# Reading a nanobody interface with Immunity protein 51

The target, Immunity protein 51 of an Acidipropionibacterium polymorphic toxin system: MTEPITVIDFDGGSSVNFDAGTHPADTAVRAAGHEPNGYFWEGLVQYAFPGAEALEMDSEADMFSATGDRAVLEKLAPWLDALLADPDRVSALISQADSDGVEFDD

The starting binder, a nanobody: QVQLVESGGGLVQPGGSLRLSCAASGFTFDLRNMNWVRQPPGKGLEWVSAIDGLLDWTYYADSVEGRFTIIRDNDKKMVYLQMTSLKTEDTAVYYCARVKYALEFRDAEDIDPEGQGTQVTVSS

Predicted structure:
């Protein structure tokens, strides 16, 4: 069982992080022809999370990472929890992104 | 074909209320983020509010926070903007919009409104 995503505070600000490759939604990502790595999730957040532009993304292949305003991150954390636990929603969002011509850097 | 049809605008006095409606058709509405933007007289587009498609989180520009409420109804494919405590500076043409990417509250200039908009005029 993965732990809920939380906002982490540090001297330079706040962040949300999670390890890639450990989530139920990974199956939907692979079925759509993508890799469920930190770059893929970064792209999906930038596409689908309205607060994404207020965040600075610094993901790696094995980890998603976003830094920014704590209030925005407080919305992002449960949004990611809901998404990562739900392959059907991820599949639907990928289809929506494809219809919009969005490409992922995975 | 994609259509967004705004309605519900009108002339109101300062302190008044209005509810704007946006009827959506021609695209898969569920999970899509929806926005309200406005164009005040002689100015560019200004972002007003957003509602996300996953959890219905709501976002508001500082100038309208606490006065406006964005509402979505997936069954009717409608987005609403409930406006209260209206001010003369709220005078604008209001558009609902979907966007290709999640956009920040400050980047309304990248939004290309798809509907005709609805005029809101707040005047004594």
């Amino acid at each position: 069982m993965t732990e809920p995503i939380t906002v982490i505070d540090f001297d330079g600000g706040s962040s949300v992080n999670f390890d890639a490759g450990t989530h139920p939604a990974d199956t939907a990502v692979r079925a759509a022809g993508h890799e469920p790595n930190g770059y893929f999730w970064e792209g999906l957040v930038q596409y689908a999370f309205p607060g994404a532009e207020a965040l600075e993304m610094d993901s790696e292949a094995d980890m998603f990472s976003a830094t920014g305003d704590r209030a925005v991150l407080e919305k992002l954390a449960p949004w990611l929890d809901a998404l990562l636990a739900d392959p059907d929603r991820v599949s639907a969002l990928i289809s929506q992104a494809d219809s919009d011509g969005v490409e992922f850097d995975d | 074909q994609v259509q967004l049809v705004e309605s519900g605008g009108g002339l109101v006095q300062p302190g008044g209320s209005l509810r704007l409606s946006c009827a959506a058709s021609g695209f898969t509405f569920d999970l899509r983020n929806m926005n309200w933007v406005r164009q005040p007289p002689g100015k560019g587009l200004e972002w007003v509010s957003a509602i996300d498609g996953l959890l219905d989180w709501t976002y508001y520009a500082d100038s309208v926070e606490g006065r406006f409420t964005i509402i979505r109804d997936n069954d009717k494919k409608m987005v609403y903007l409930q406006m209260t405590s209206l001010k003369t500076e709220d005078t604008a043409v209001y558009y609902c919009a979907r966007v290709k990417y999640a956009l920040e509250f400050r980047d309304a200039e990248d939004i290309d409104p798809e509907g005709q908009g609805t005029q809101v005029t707040v005047s004594s």

The site is mostly helical. The target offers a stretch from Gln46 to Glu53, a nonpolar patch of Pro78, Trp79, Ala82 and Leu83, and polar side chains including Lys75, Arg89, Gln96 and Asp100. Numbering is sequential along each chain, without an antibody scheme.

Every structure and outcome here is computed rather than measured. All mutations are in the binder, and each mutant is built on and compared with the baseline, the best design so far.

## Leu54→Arg and Leu55→Ile

Q: How would a binder carrying these mutations fare against the baseline?

A: Likely far worse. Binder Leu54 lies against target Trp79, Leu83 and Arg89, and Leu55 against target Pro78, Trp79 and Ala82. The mutant cannot be placed reliably. Arginine plausibly suits neither this greasy patch nor the nearby positive charge.

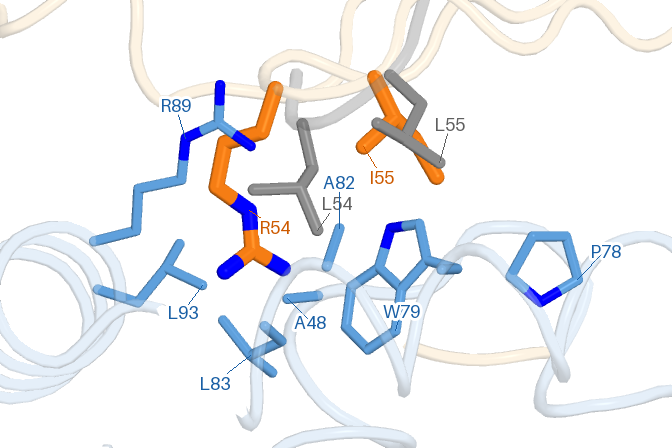
Leu54→Arg and Leu55→Ile overlaid on the earlier pose, with old side chains gray, new ones orange, and target residues including Trp79 and Arg89 blue. Each close-up shows one of several predicted models, with close polar atoms joined by dashes; the text goes by what most predictions agree on, which may be fewer bonds.

## Trp57→Phe and Leu103→Pro

Q: Before we order this pair, does it hurt binding?

A: No, it is predicted to be essentially neutral, and the baseline stays. Phe57 still touches target Lys75 and Pro78, but lacks tryptophan's Trp79 contact and hydrogen bond to the Lys75 backbone. Binder Leu103 only grazes the surface, whereas Pro103 meets target Gln46, perhaps compensating.

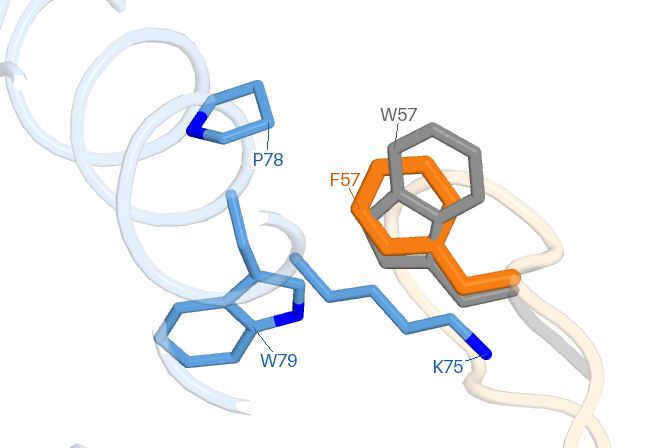
Trp57→Phe beside target Lys75, Pro78 and Trp79.

## Arg32→Asp and Asn33→Pro

Q: Do these improve, impair or maintain binding?

A: They likely impair it severely, leaving no dependable pose. Binder Arg32 forms a salt bridge with target Asp100, which aspartate would probably repel. Binder Asn33 hydrogen-bonds to the target's Ala48 backbone, which proline cannot do.

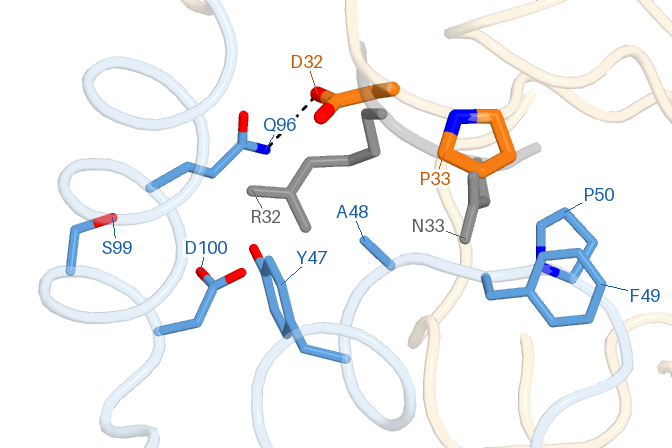
Arg32→Asp and Asn33→Pro near target Ala48, Pro50, Gln96 and Asp100.

## Tyr101→Val and Leu103→Ile

Q: Were the binder to carry these, how would it compare?

A: Likely better, making this the new baseline. Val101 keeps contact with target Tyr47 but gives up Val102. Where leucine hardly engages, Ile103 rests on target Gln46 and Glu53 and bonds backbone to backbone with Gln46. Binder Ala102 also gains target Ala48. This closer fit may explain the gain.

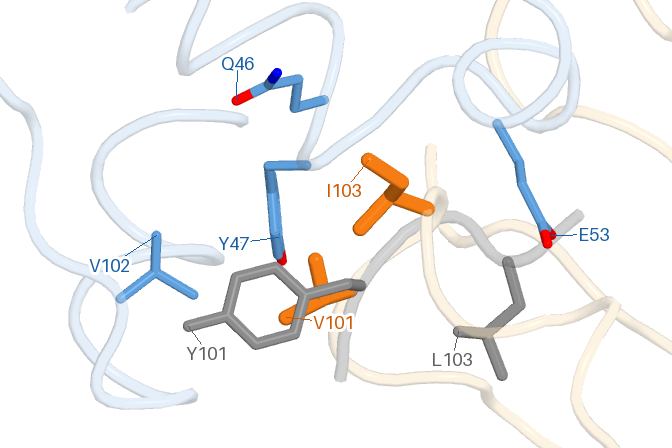
Tyr101→Val and Leu103→Ile with target Gln46, Tyr47, Glu53 and Val102.

## Asp52→Met and Thr58→Arg

Q: Would this pair cost us binding?

A: Yes, predicted binding suffers greatly. Met52 still touches target Pro50 but loses aspartate's hydrogen bond to Trp79. Arg58 loses threonine's backbone bond to target Lys75. Either polar link could matter.

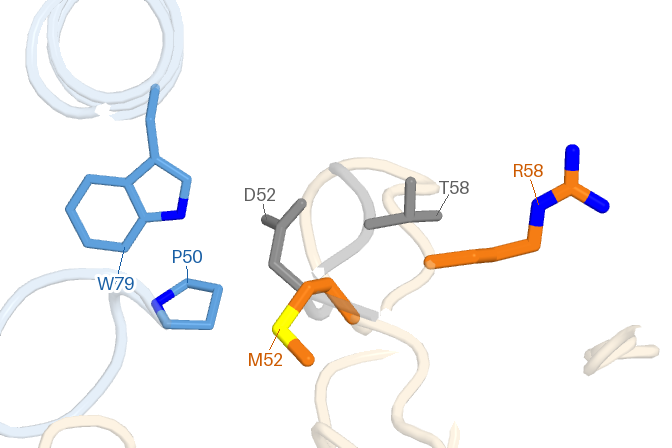
Asp52→Met and Thr58→Arg with target Pro50 and Trp79.

## Thr28→His and Leu31→Ile

Q: What is your estimate: stronger, weaker or unchanged?

A: Likely much weaker. Neither residue at 28 holds a steady contact. Ile31 keeps target Arg89 but trades Leu93 for Ala92, while binder residues 100–102 lose contacts with target Asp100 and Tyr47. Branching nearer the backbone may shift the whole binder.

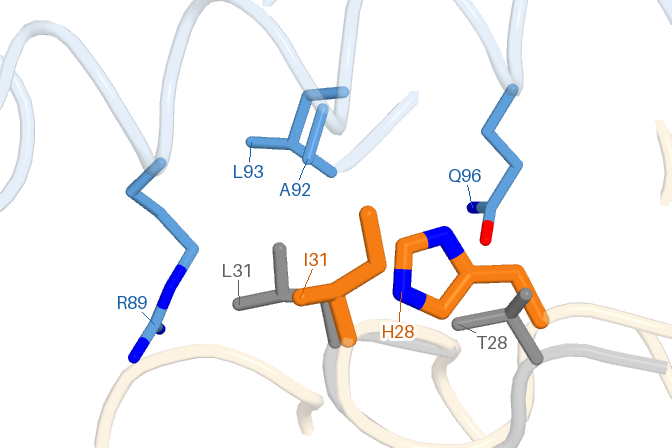
Thr28→His and Leu31→Ile with target Arg89, Ala92 and Leu93.

## Leu31→His and Arg32→Tyr

Q: How would these two rings fare against the baseline?

A: Likely far worse. His31 meets target Ala92 instead of Arg89 and Leu93. Tyr32 retains target Gln96 but has no charge to pair with Asp100. Binder Asn33 and Asp52 also leave target Pro50, suggesting a wider displacement.

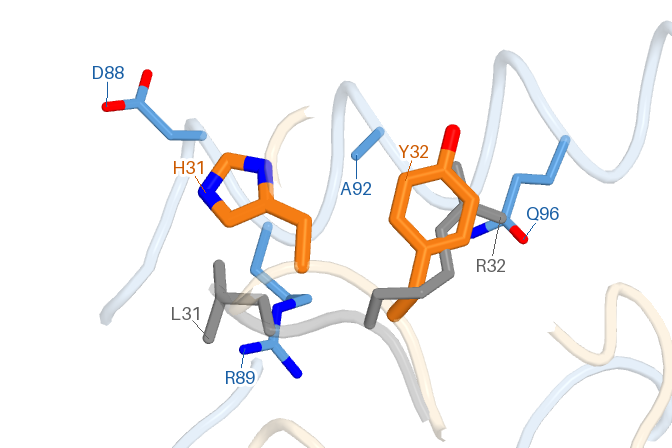
Leu31→His and Arg32→Tyr near target Arg89, Ala92 and Gln96, with the old binder overlaid on the new pose.

## Asn33→Asp and Phe105→Ile

Q: Before these go on the order sheet, do they hurt binding?

A: Yes, the predicted loss is large, with no trustworthy pose. Both original residues touch target Pro50. Aspartate also lacks the amide hydrogens that binder Asn33 can donate to the target's Ala48 backbone, a plausible cause.

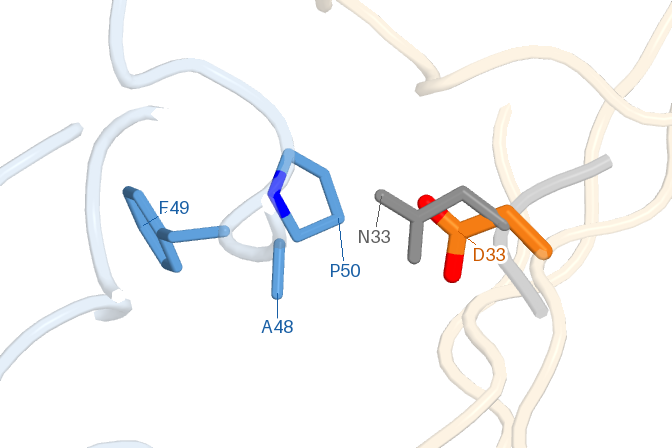
Asn33→Asp beside target Ala48, Phe49 and Pro50.

## Asp52→Leu and Val101→Ala

Q: Should binding improve, decline or hold?

A: It likely declines sharply, and the mutant's placement is uncertain. Leucine cannot reproduce aspartate's hydrogen bond to target Trp79, and alanine offers target Tyr47 less surface than valine. Both may contribute.

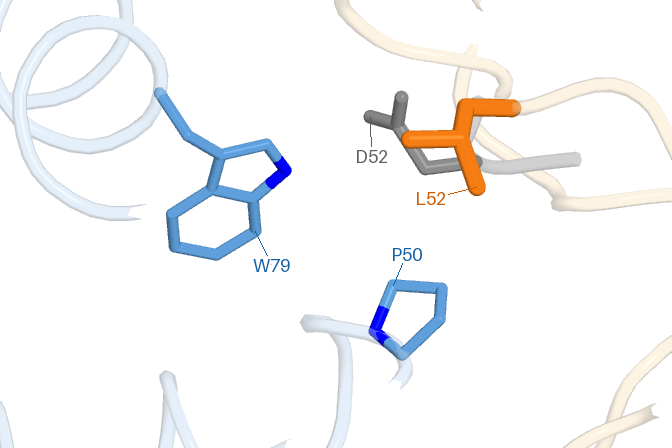
Asp52→Leu beside target Pro50 and Trp79.

## Gly53→Ser and Glu109→Gly

Q: Where would a binder with these mutations rank?

A: Likely above the baseline, which it replaces. Gly53 has no steady partner, but Ser53 hydrogen-bonds to target Arg89 through both backbone and side chain. Binder Asp30 and Leu31 add backbone bonds to target Arg89 and Gln96, respectively. Position 109 stays out of contact, so serine seems the likelier contributor.

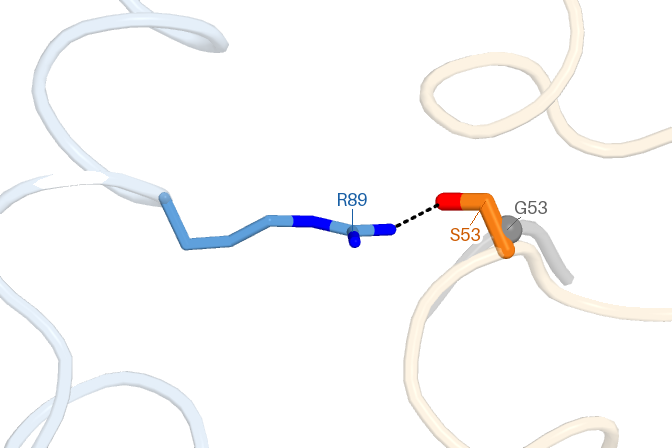
Gly53→Ser beside target Arg89.

## Leu31→Tyr and Ala102→Met

Q: Do these larger side chains hurt binding?

A: Yes, binding is expected to suffer. Tyr31 preserves leucine's contacts. Met102, however, merely brushes target Glu53, losing alanine's backbone bonds with target Gln46 and Tyr47 and its contact with Ala48. Extra bulk probably holds the backbones apart.

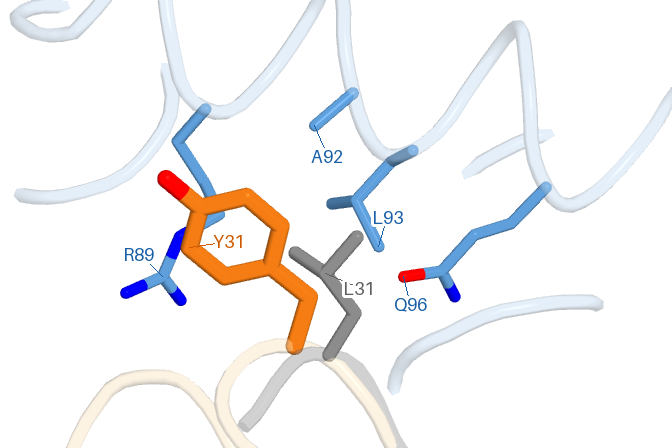
Leu31→Tyr among target Arg89, Ala92, Leu93 and Gln96.

## Ser53→Glu and Val101→Phe

Q: Does this pair strengthen, weaken or preserve binding?

A: It likely weakens it greatly. Glu53 replaces serine's hydrogen bonds to target Arg89 with a salt bridge, and Phe101 touches target Val102 instead of Tyr47. Binder Trp57 also leaves target Trp79. The new charge pair apparently cannot repay these losses.

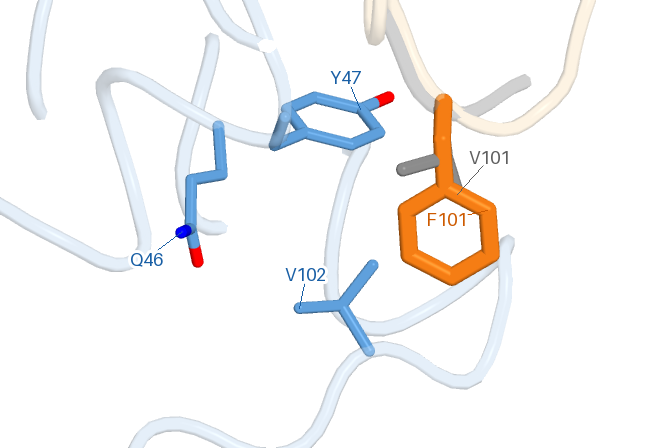
Val101→Phe with target Gln46, Tyr47 and Val102.

## Asn33→Leu and Lys100→Ala

Q: How would the binder fare with these nonpolar replacements?

A: Likely far worse. Leu33 retains target Pro50 but loses the bond to the Ala48 backbone. Ala100 scarcely reaches target Asp100, against which lysine rests. Either loss could be responsible.

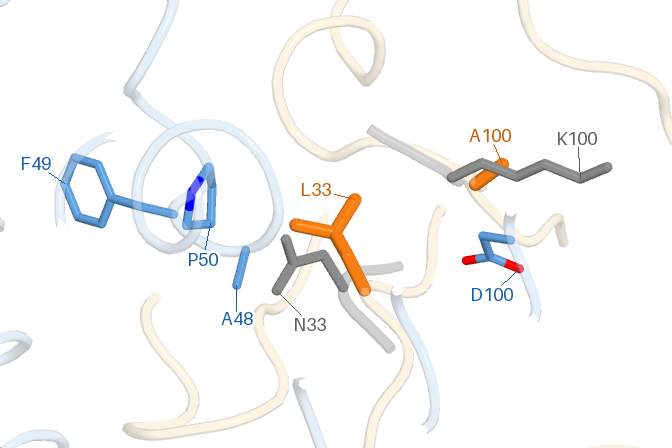
Asn33→Leu and Lys100→Ala with target Ala48, Pro50 and Asp100.

## Asp52→Met and Leu54→Met

Q: Before we order two methionines, do they harm binding?

A: Yes, badly, according to the prediction. Met54 keeps all of leucine's partners, while Met52 again lacks the hydrogen bond to target Trp79. That points toward position 52, although binder Asp30 and Leu31 lose contacts too.

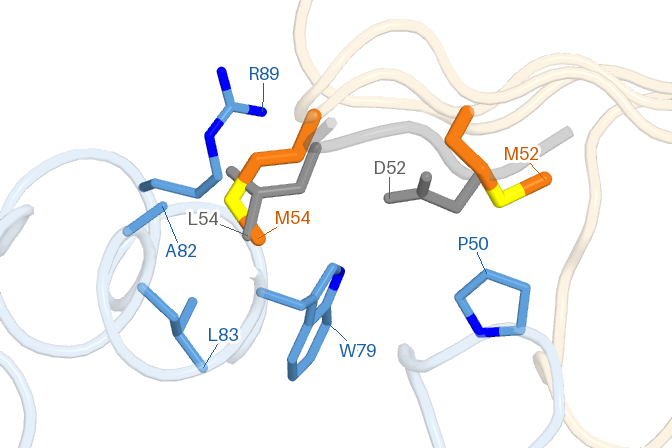
Asp52→Met and Leu54→Met near target Pro50, Trp79 and Leu83.

## Ser53→Asp and Leu54→Tyr

Q: Would you expect a gain, a loss or no change?

A: Likely a large loss, with no reliable pose to inspect. Binder Leu54 fits among target Trp79, Ala82, Leu83 and Arg89, where tyrosine may be too bulky. Aspartate may also fail to reproduce serine's bonds to target Arg89.

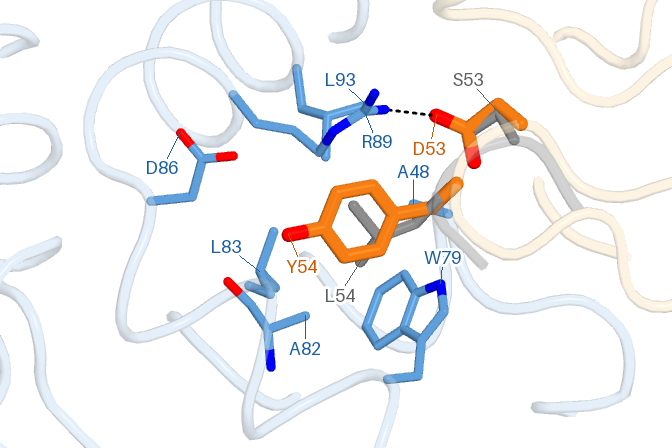
Ser53→Asp and Leu54→Tyr near target Trp79, Leu83, Asp86 and Arg89.

## Arg32→Tyr and Asp110→Ser

Q: With these in place, how would the binder compare?

A: Likely far worse. Tyr32 still lies against target Gln96 but loses arginine's hydrogen bond to it and the salt bridge with target Asp100. Position 110 has no steady contact either way, so losing arginine is the probable cause.

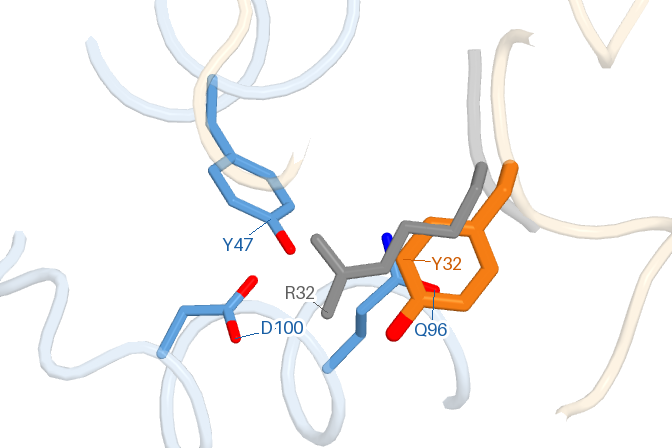
Arg32→Tyr with target Tyr47, Gln96 and Asp100.

## Val101→Tyr and Ile111→Thr

Q: Does this pair hurt binding?

A: No, it is predicted to help, and it becomes the baseline. Tyr101, the starting residue, keeps valine's contact with target Tyr47 and adds Gln46. Binder Tyr59 gains a bond to the target's Gly51 backbone, while position 111 remains out of contact. This suggests that the earlier gain with Val101 owes more to Ile103, though neither is tested alone.

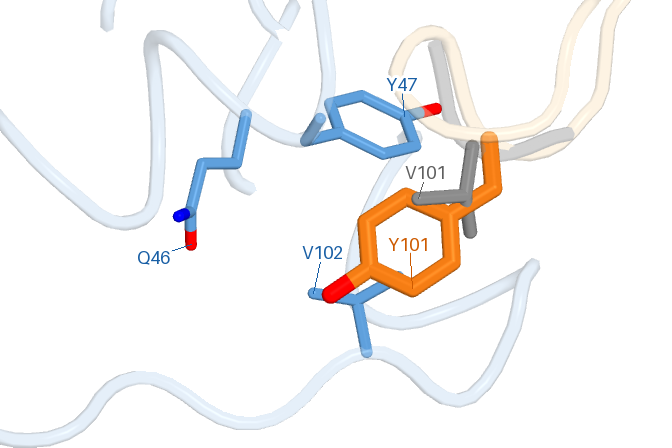
Val101→Tyr with target Gln46, Tyr47 and Val102.

## What this target wants

The best design overall: QVQLVESGGGLVQPGGSLRLSCAASGFTFDLRNMNWVRQPPGKGLEWVSAIDSLLDWTYYADSVEGRFTIIRDNDKKMVYLQMTSLKTEDTAVYYCARVKYAIEFRDAGDTDPEGQGTQVTVSS

It carries Gly53→Ser, Leu103→Ile, Glu109→Gly and Ile111→Thr, and is predicted to bind far better than the start, with a confidently modelled interface.

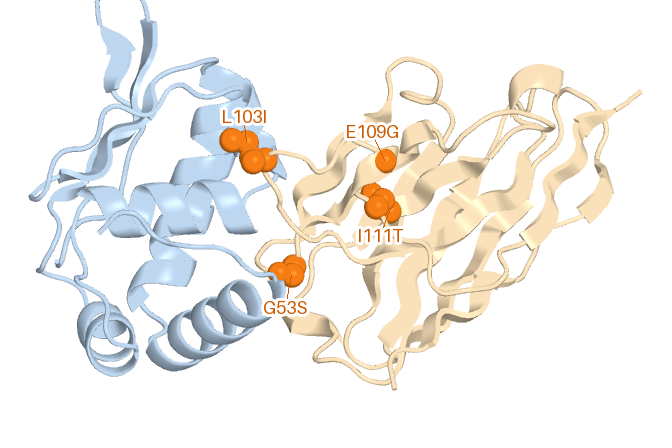
The final complex, with the target pale blue, the binder pale orange, and side chains differing from the start as orange spheres.

Because the mutations come in pairs, preferences at single positions are inferences. The predictions favor well-matched polar groups on the binder: Arg32 for target Asp100, Asn33 for the target's Ala48 backbone, Asp52 for target Trp79, and Ser53 for target Arg89.

They also favor leucines at binder positions 31, 54 and 55 against the target's helices. Along target Gln46 and Tyr47, they favor Tyr101 for packing, with a small Ala102 and Ile103 pairing backbone to backbone. Binder position 57 appears to tolerate phenylalanine as well as tryptophan.

The predictions disfavor mutants that remove the positive charge at binder position 32, put nonpolar residues at 33 or 52, place acids at 53, or add bulk at 54 or 102.